The binder, an antibody Fv, covers a helix and the adjoining loop of small ribosomal subunit protein uS19 from Chlamydia trachomatis serovar D. This surface mixes lysines and acidic side chains with a few hydrophobic ones.

Target sequence: MSRSLRKGPFVDHHLLKKVRDMNALEKKTPIKTWSRRSMITPEMIGHTFEVHNGRKFLTVFVSETMVGHKLGEFSPTRMFKSHPVKKG

Starting design: VH: QVQLVQSGAEVKKPGSSVKVSCKASGGTYDVDLASWVRQAPGQGLEYLGWIIIDYGNTKYNEKFKGRVTITADKSTSTAYMELSSLRSEDTAVYYCARDMKGYGDEEPAMNYWGQGTMVTVSS VL: DVVMTQSPLSLPVTLGQPASISCRSSQSLLDVRGNNMLYWFQQRPGQSPRRLIYKASNRDSGVPDRFSGSGSGTDFTLKISRVEAEDVGVYYCMQNIEDIDTFGQGTKLEIK

This is the structural model for those sequences.
């Protein structure tokens, strides 16, 4: 079968190493990252990430239900346009 | 064999600062966290805070957060602890302890300790 | 803050007899994986602390098998089955369930 069946989900290897190192040390301090495209893996559960959205870092706490999604899905770039305040 | 060597004893005046170092040498390991713990004469162990050597992440005991700064130089595997606004009750032996894990199945939590650094605060 | 309370604080023991040190935490030390994040340290006179027991009951390499740890949740015990002269020192429990560790007050073991 073709080479396409060998592709796994993308995870930035520097990000994954940092997660593994912190897990080995039993520490959960926030992990700053620009890797919006990395898939959330089970090893990331319980970690807090500060994920860059193109303008600033937004805090993302990873729960079990987020596994398989990309980190960037939880750090949106357009936050204020969806909730205009209307009076009168 | 990992060895942790701390800087020498210091005598300081109240209101000044002290910076203690802790260098790791020997052995092989892929994670390294340095903790700072102090022990006043005749007293127990008191935790100050930690740093992950390779990443610079820190966490401080809230009791000391305003006065303690922990830094590291990963190229020399050396951690530093600086305590400011010294007062007589800061007189203690200051230990570094390291969480170091190689490629085996070692439990890292405070598995290596330095020899201690006596800091005396007196007028 | 997790408060660690040791008893007794002073433990005179006849050589060759057993010794038992209690450690109680203000909250559970069980993590989500079922580990008790409780550690025991020995500090001999004039020396740095040395880890004896990790995760409540696991003896470190090079620690004599007369040392054993037990307990779960909030109540933990360090036992020495037959005290030897080299066991003189202060014993500390420590929690690592939170990012900031805390120690018990210490138990001074002496040969009487």
């Amino acid at each position: 079968m073709s080479r396409s069946l060998r592709k796994g989900p993308f995870v930035d290897h520097h990000l994954l190493k940092k997660v593994r190192d912190m897990n080995a040390l039993e520490k959960k301090t926030p992990i700053k990252t620009w890797s919006r495209r990395s898939m959330i893996t089970p090893e990331m559960i319980g970690h807090t990430f500060e994920v860059h959205n193109g303008r600033k870092f937004l805090t993302v706490f990873v729960s079990e239900t987020m596994v398989g999604h990309k980190l960037g899905e939880f750090s949106p770039t357009r936050m204020f346009k969806s909730h205009p305040v209307k009076k009168g | 064999q990992v060895q942790l060597v701390q800087s020498g004893a210091e005598v300081k005046k109240p209101g000044s600062s002290v910076k203690v170092s802790c260098k790791a040498s020997g052995g092989t390991y892929d994670v390294d966290l340095a903790s700072w713990v102090r022990q006043a004469p005749g007293q127990g162990l008191e935790y100050l805070g930690w740093i992950i050597i390779d990443y610079g992440n820190t966490k401080y005991n809230e009791k000391f957060k305003g006065r303690v700064t922990i830094t590291a130089d990963k190229s020399t595997s050396t951690a530093y602890m600086e305590l400011s606004s010294l007062r007589s009750e800061d007189t203690a032996v200051y230990y570094c302890a390291r969480d170091m894990k190689g490629y085996g199945d070692e439990e890292p939590a405070m598995n290596y300790w330095g020899q201690g650094t006596m800091v005396t605060v007196s007028s | 803050d997790v408060v660690m309370t040791q008893s007794p604080l002073s433990l005179p023991v006849t050589l060759g007899q057993p010794a038992s040190i209690s450690c109680r935490s203000s909250q559970s030390l069980l993590d989500v994986r079922g580990n008790n994040m409780l550690y025991w340290f020995q500090q001999r006179p004039g020396q740095s602390p040395r880890r004896l027991i990790y995760k409540a009951s696991n003896r470190d390499s090079g620690v004599p098998d007369r040392f054993s740890g037990s307990g779960s949740g909030t109540d933990f015990t360090l036992k020495i089955s037959r005290v030897e002269a080299e066991d003189v020192g202060v014993y500390y429990c420590m929690q690592n369930i939170e990012d900031i560790d805390t120690f018990g007050q210490g138990t001074k073991l002496e040969i009487k």

Every structure here, and every verdict on whether a mutation helps, hurts or preserves binding, is computed rather than measured. Binder residues are labelled heavy or light and numbered sequentially along each chain. Each step mutates the template, meaning the best design so far.

## Step 1: heavy 33

Problem: Does heavy Leu33 to His weaken or strengthen binding?

Solution: It greatly weakens predicted binding. In CDR-H1, Leu33 rests against target Leu25 and Lys27, whereas the histidine variant has no reliable pose. A polar ring probably suits leucine and the hydrocarbon stem of lysine poorly.

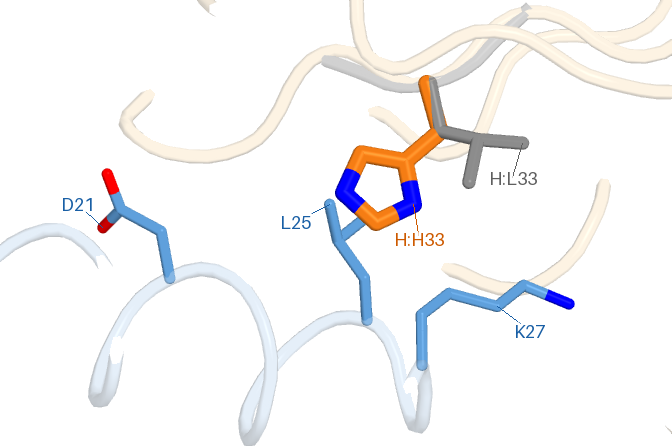
Heavy Leu33 to His overlaid on the template's pose, with the old side chain gray, the new orange, and target Asp21, Leu25 and Lys27 blue. Dashes in these pictures mark polar contacts in a single prediction; the text goes by what most predictions agree on, which may be fewer bonds.

## Step 2: heavy 31, 33, 55; light 33

Problem: Is combining heavy Val31 to Tyr, Leu33 to Trp and Tyr55 to Gln with light Arg33 to Asn harmful or helpful?

Solution: Very harmful, the prediction suggests, and no convincing complex emerges. The original heavy residues cover target Lys18, Asp21, Leu25 and Lys27, while light Arg33 forms a salt bridge with target Glu26. Crowding and lost polar contacts could both contribute.

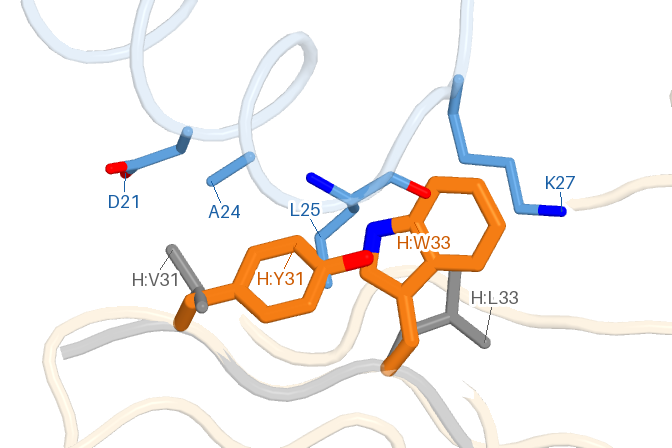
Heavy Val31 to Tyr and Leu33 to Trp overlaid on the template's pose, near target Asp21, Ala24, Leu25 and Lys27.

## Step 3: heavy 33, 55; light 96

Problem: With heavy Leu33 to Phe, heavy Tyr55 to Pro and light Asn96 to Asp, would the complex be more or less stable?

Solution: Far less stable, as modelled, with its geometry uncertain. Phenylalanine may fit poorly against target Leu25, and proline cannot supply tyrosine's hydrogen bond to target Asp21. Light Asn96 only grazes target Lys27. Their effects cannot be separated.

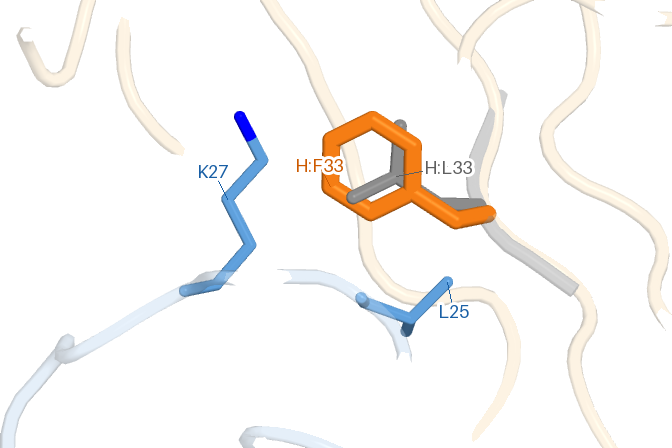
Heavy Leu33 to Phe overlaid on the template's pose, beside target Leu25 and Lys27.

## Step 4: light 101

Problem: Is the light Asp101 to Val variant a stronger or weaker binder than the template?

Solution: Stronger, by prediction, and it becomes the template. Either residue at this CDR-L3 position just brushes target Lys27. Light Asp99 gains a hydrogen bond to the target's Lys28 backbone, while heavy Asn57 loses one to its Pro30 backbone. The benefit may be indirect.

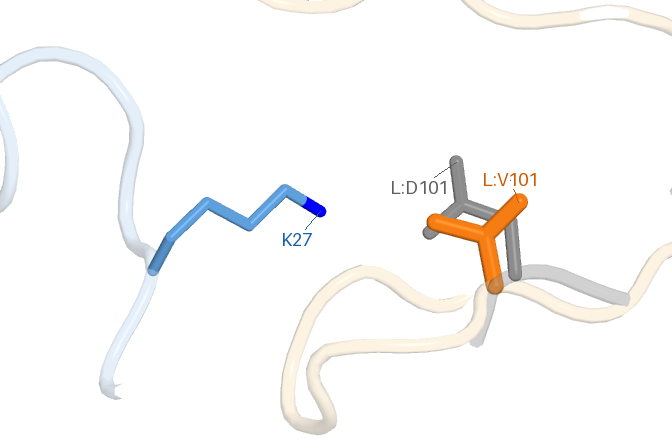
Light Asp101 to Val near target Lys27.

## Step 5: heavy 33; light 96, 101

Problem: Is a variant with heavy Leu33 to Val, light Asn96 to Tyr and light Val101 to Thr better than the template, worse, or the same?

Solution: Far worse in predicted binding, and it cannot be placed reliably. Valine may be too short to reach target Leu25 and Lys27 as leucine does. The light mutations, at the fringe of the interface, may also contribute.

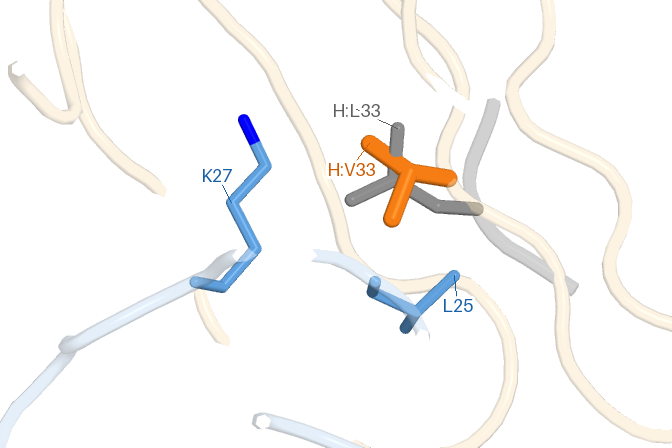
Heavy Leu33 to Val beside target Leu25 and Lys27.

## Step 6: heavy 55

Problem: Does heavy Tyr55 to Asp weaken or strengthen binding?

Solution: It weakens computed binding. This CDR-H2 tyrosine lies against target Lys18 and Asp21, hydrogen bonding to the latter. Aspartate keeps no lasting contact, plausibly because it is short and shares Asp21's charge. Elsewhere, light Arg33 loses its salt bridge to target Glu26, and light Asp99 gains a hydrogen bond to target Thr29.

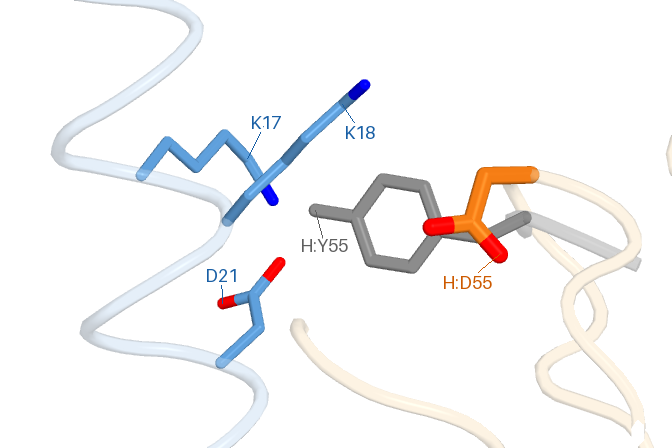
Heavy Tyr55 to Asp near target Lys17, Lys18 and Asp21.

## Step 7: heavy 55, 108; light 99

Problem: Are heavy Tyr55 to Val, heavy Pro108 to Glu and light Asp99 to Glu together harmful or helpful?

Solution: Very harmful, apparently, with no dependable pose predicted. Valine removes the ring contacting target Lys18 and Asp21. Heavy Pro108 lies near target Ala24, and light Asp99 hydrogen bonds along target Lys27 to Thr29. This step alone singles out no cause.

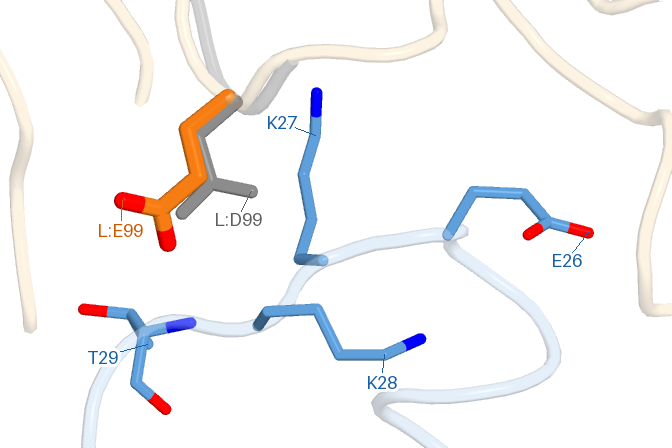
Light Asp99 to Glu overlaid on the template's pose, beside target Glu26 through Thr29.

## Step 8: heavy 108

Problem: If heavy Pro108 to Asp went into the binder, would the complex be more or less stable?

Solution: Much less stable, by computation, with no settled pose. Proline's faint contact with target Ala24 does not explain this. Its rigidity may shape CDR-H3, or an acid may be unwelcome here. Either fits step 7.

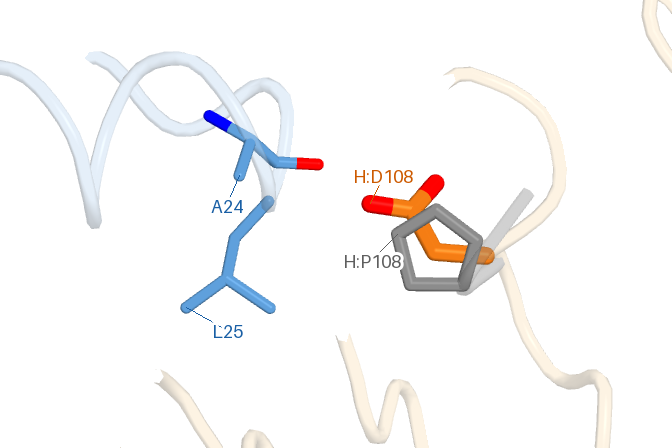
Heavy Pro108 to Asp overlaid on the template's pose, near target Ala24 and Leu25.

## Step 9: light 99

Problem: Does light Asp99 to Glu alone give a stronger or weaker binder than the template?

Solution: Neither; it is predicted to be about on par and is not kept. Glutamate retains the packing and backbone hydrogen bond with target Lys27 and the bond to target Lys28, losing the one to target Thr29. This tolerance points to the heavy mutations as step 7's likely trouble.

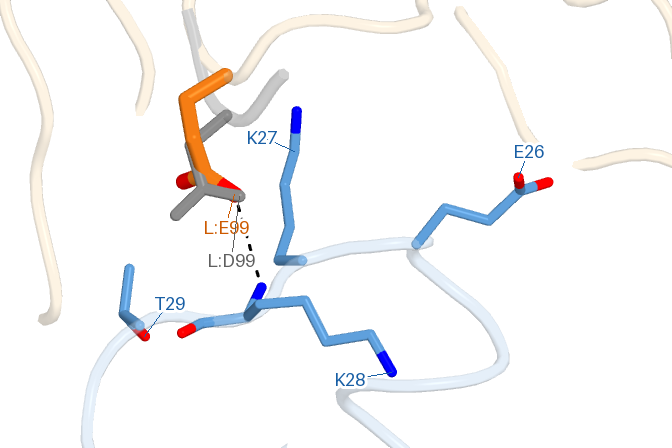
Light Asp99 to Glu beside target Glu26 through Thr29.

## Step 10: heavy 50; light 31, 98

Problem: Is a variant with heavy Trp50 to Tyr, light Asp31 to Thr and light Glu98 to Leu better than the template, worse, or the same?

Solution: Better in predicted binding, so all three carry forward. Heavy Tyr50 still meets target Lys27 but no longer Thr29. Light Thr31 removes a negative charge near target Glu26, and light Leu98, like glutamate, only skims target Lys27.

Heavy Asp30 gains a salt bridge to target Lys17 while nearing the like-charged Asp21. Heavy Asn57 regains its bond to target Pro30, and light Lys55 loses its bridge to target Glu26. No single mutation can be credited.

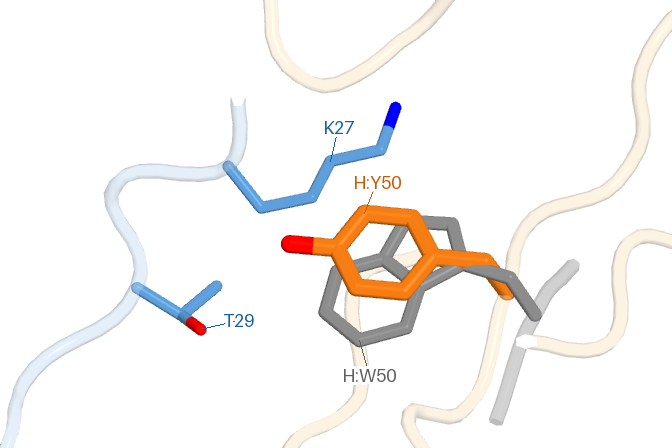
Heavy Trp50 to Tyr beside target Lys27 and Thr29.

## Step 11: heavy 50, 110; light 31, 99

Problem: Do heavy Tyr50 to Trp and Met110 to Lys, with light Thr31 to Asp and Asp99 to Asn, weaken or strengthen binding?

Solution: They strengthen modelled binding, giving a new template. Restored heavy Trp50 reaches target Thr29 again. Light Asn99 keeps hydrogen bonds to target Lys27 and Lys28, losing the Lys27 packing and Thr29 bond. Heavy 110 and light 31 make no persistent contact before or after.

Heavy Lys101 now meets target Asp21, and light Arg33 bonds to the target backbone at Glu43 and Ile45. Some heavy contacts with target Met22, Leu25 and Pro30 disappear. Which mutation helps is unresolved.

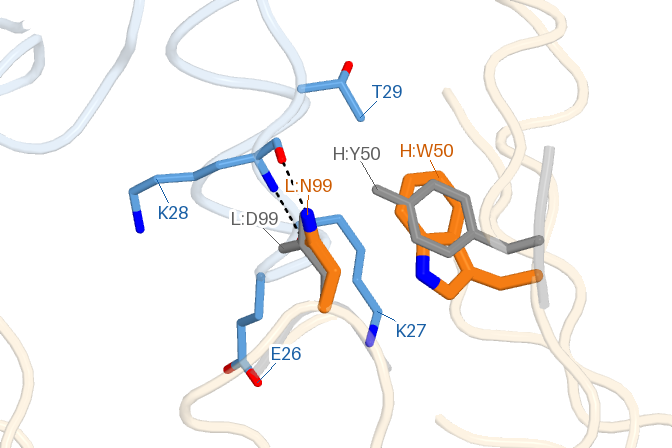
Light Asp99 to Asn and heavy Tyr50 to Trp around target Glu26 through Thr29.

## Step 12: heavy 31

Problem: Is heavy Val31 to Glu harmful or helpful?

Solution: Harmful, according to the prediction. Valine nestles against target Asp21 and Leu25. Glutamate loses Leu25 and brings its charge close to Asp21, probably trading hydrophobic contact for repulsion.

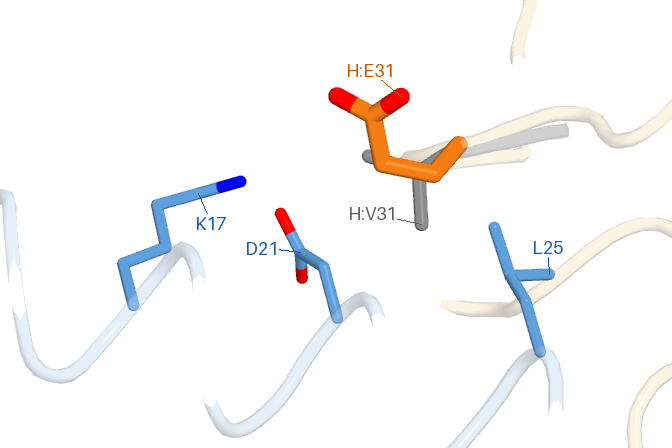
Heavy Val31 to Glu near target Lys17, Asp21 and Leu25.

## Step 13: heavy 55

Problem: Would heavy Tyr55 to His make the complex more or less stable?

Solution: Less stable, as computed. Histidine preserves the packing against target Lys18 and Asp21 and the hydrogen bond, so its own contacts do not explain the decline. Nearby, heavy Tyr103 gains hydrogen bonds to target Lys17 and Asp21, heavy Asp30 and Lys101 lose contacts there, and heavy Asp54 approaches the like-charged Asp21.

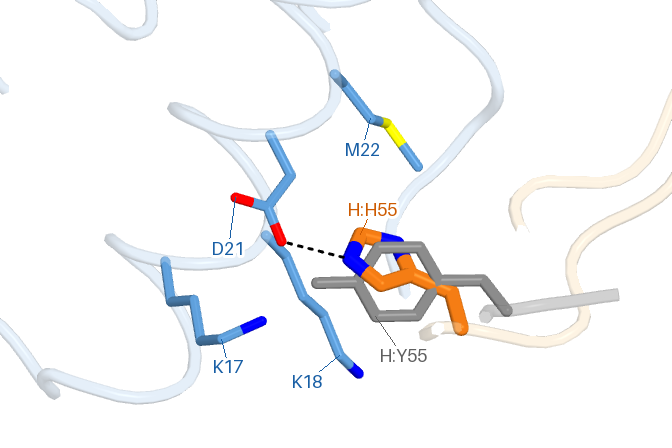
Heavy Tyr55 to His near target Lys17, Lys18, Asp21 and Met22.

## Step 14: heavy 99

Problem: Is the heavy Asp99 to Ile variant a stronger or weaker binder than the template?

Solution: It is expected to be far weaker and yields no trustworthy pose. The aspartate hardly reaches target Leu25, so it may matter more as a support for CDR-H3.

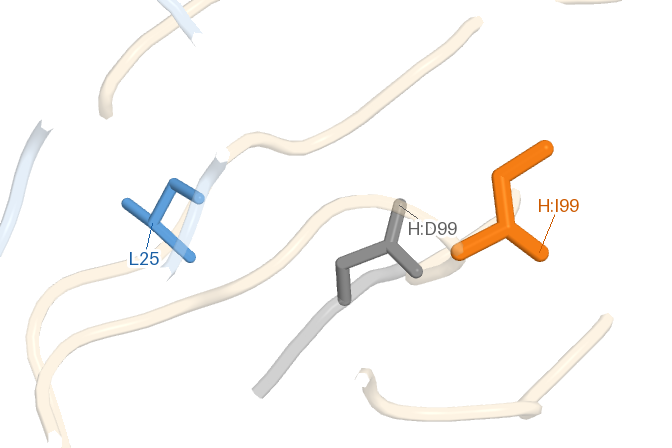
Heavy Asp99 to Ile overlaid on the template's pose, near target Leu25.

## Step 15: heavy 54, 109; light 32

Problem: With heavy Asp54 to Asn, heavy Ala109 to Pro and light Val32 to Phe, is binding better, worse, or the same?

Solution: About the same, as predicted, so the template stays. Proline sits more closely against target Ala24 and Leu25, light 32 keeps touching target Ile45, and heavy 54 still lacks a lasting contact. Any gain may be offset as heavy Lys101 loses packing with target Asp21 and light Arg33 loses its bond to target Ile45.

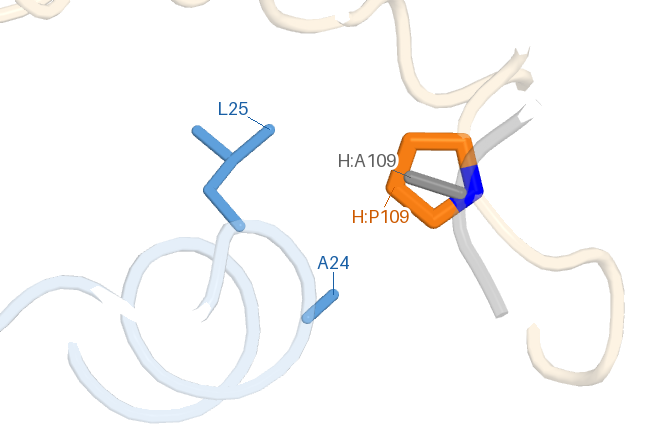
Heavy Ala109 to Pro beside target Ala24 and Leu25.

## What the target wants

The best design comes from step 11 and is predicted to bind far better than the start. It carries heavy Met110 to Lys and light Glu98 to Leu, Asp99 to Asn and Asp101 to Val.

Final design: VH: QVQLVQSGAEVKKPGSSVKVSCKASGGTYDVDLASWVRQAPGQGLEYLGWIIIDYGNTKYNEKFKGRVTITADKSTSTAYMELSSLRSEDTAVYYCARDMKGYGDEEPAKNYWGQGTMVTVSS VL: DVVMTQSPLSLPVTLGQPASISCRSSQSLLDVRGNNMLYWFQQRPGQSPRRLIYKASNRDSGVPDRFSGSGSGTDFTLKISRVEAEDVGVYYCMQNILNIVTFGQGTKLEIK

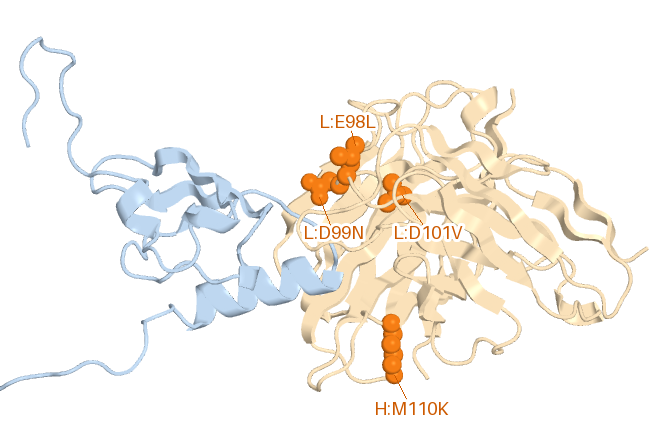
The final complex, with the target pale blue, the binder pale orange and side chains differing from the start as orange spheres.

Along the target helix, the predictions favor hydrophobic heavy Val31 and Leu33 around target Leu25, and the hydrogen-bonding ring of heavy Tyr55 against target Lys18 and Asp21. In the best design, heavy Asp30 and Lys101 add salt bridges to target Lys17 and Asp21, respectively.

Along the loop, they favor an aromatic at heavy 50 against target Lys27, a hydrogen-bonding residue at light 99, and valine over aspartate at light 101. Light Tyr39, Lys55 and Asn96 give target Glu26 polar partners.

They argue against replacing heavy Leu33 or Tyr55, placing acids at heavy 31, 55 or 108, and exchanging heavy Asp99 for a hydrophobic residue such as isoleucine.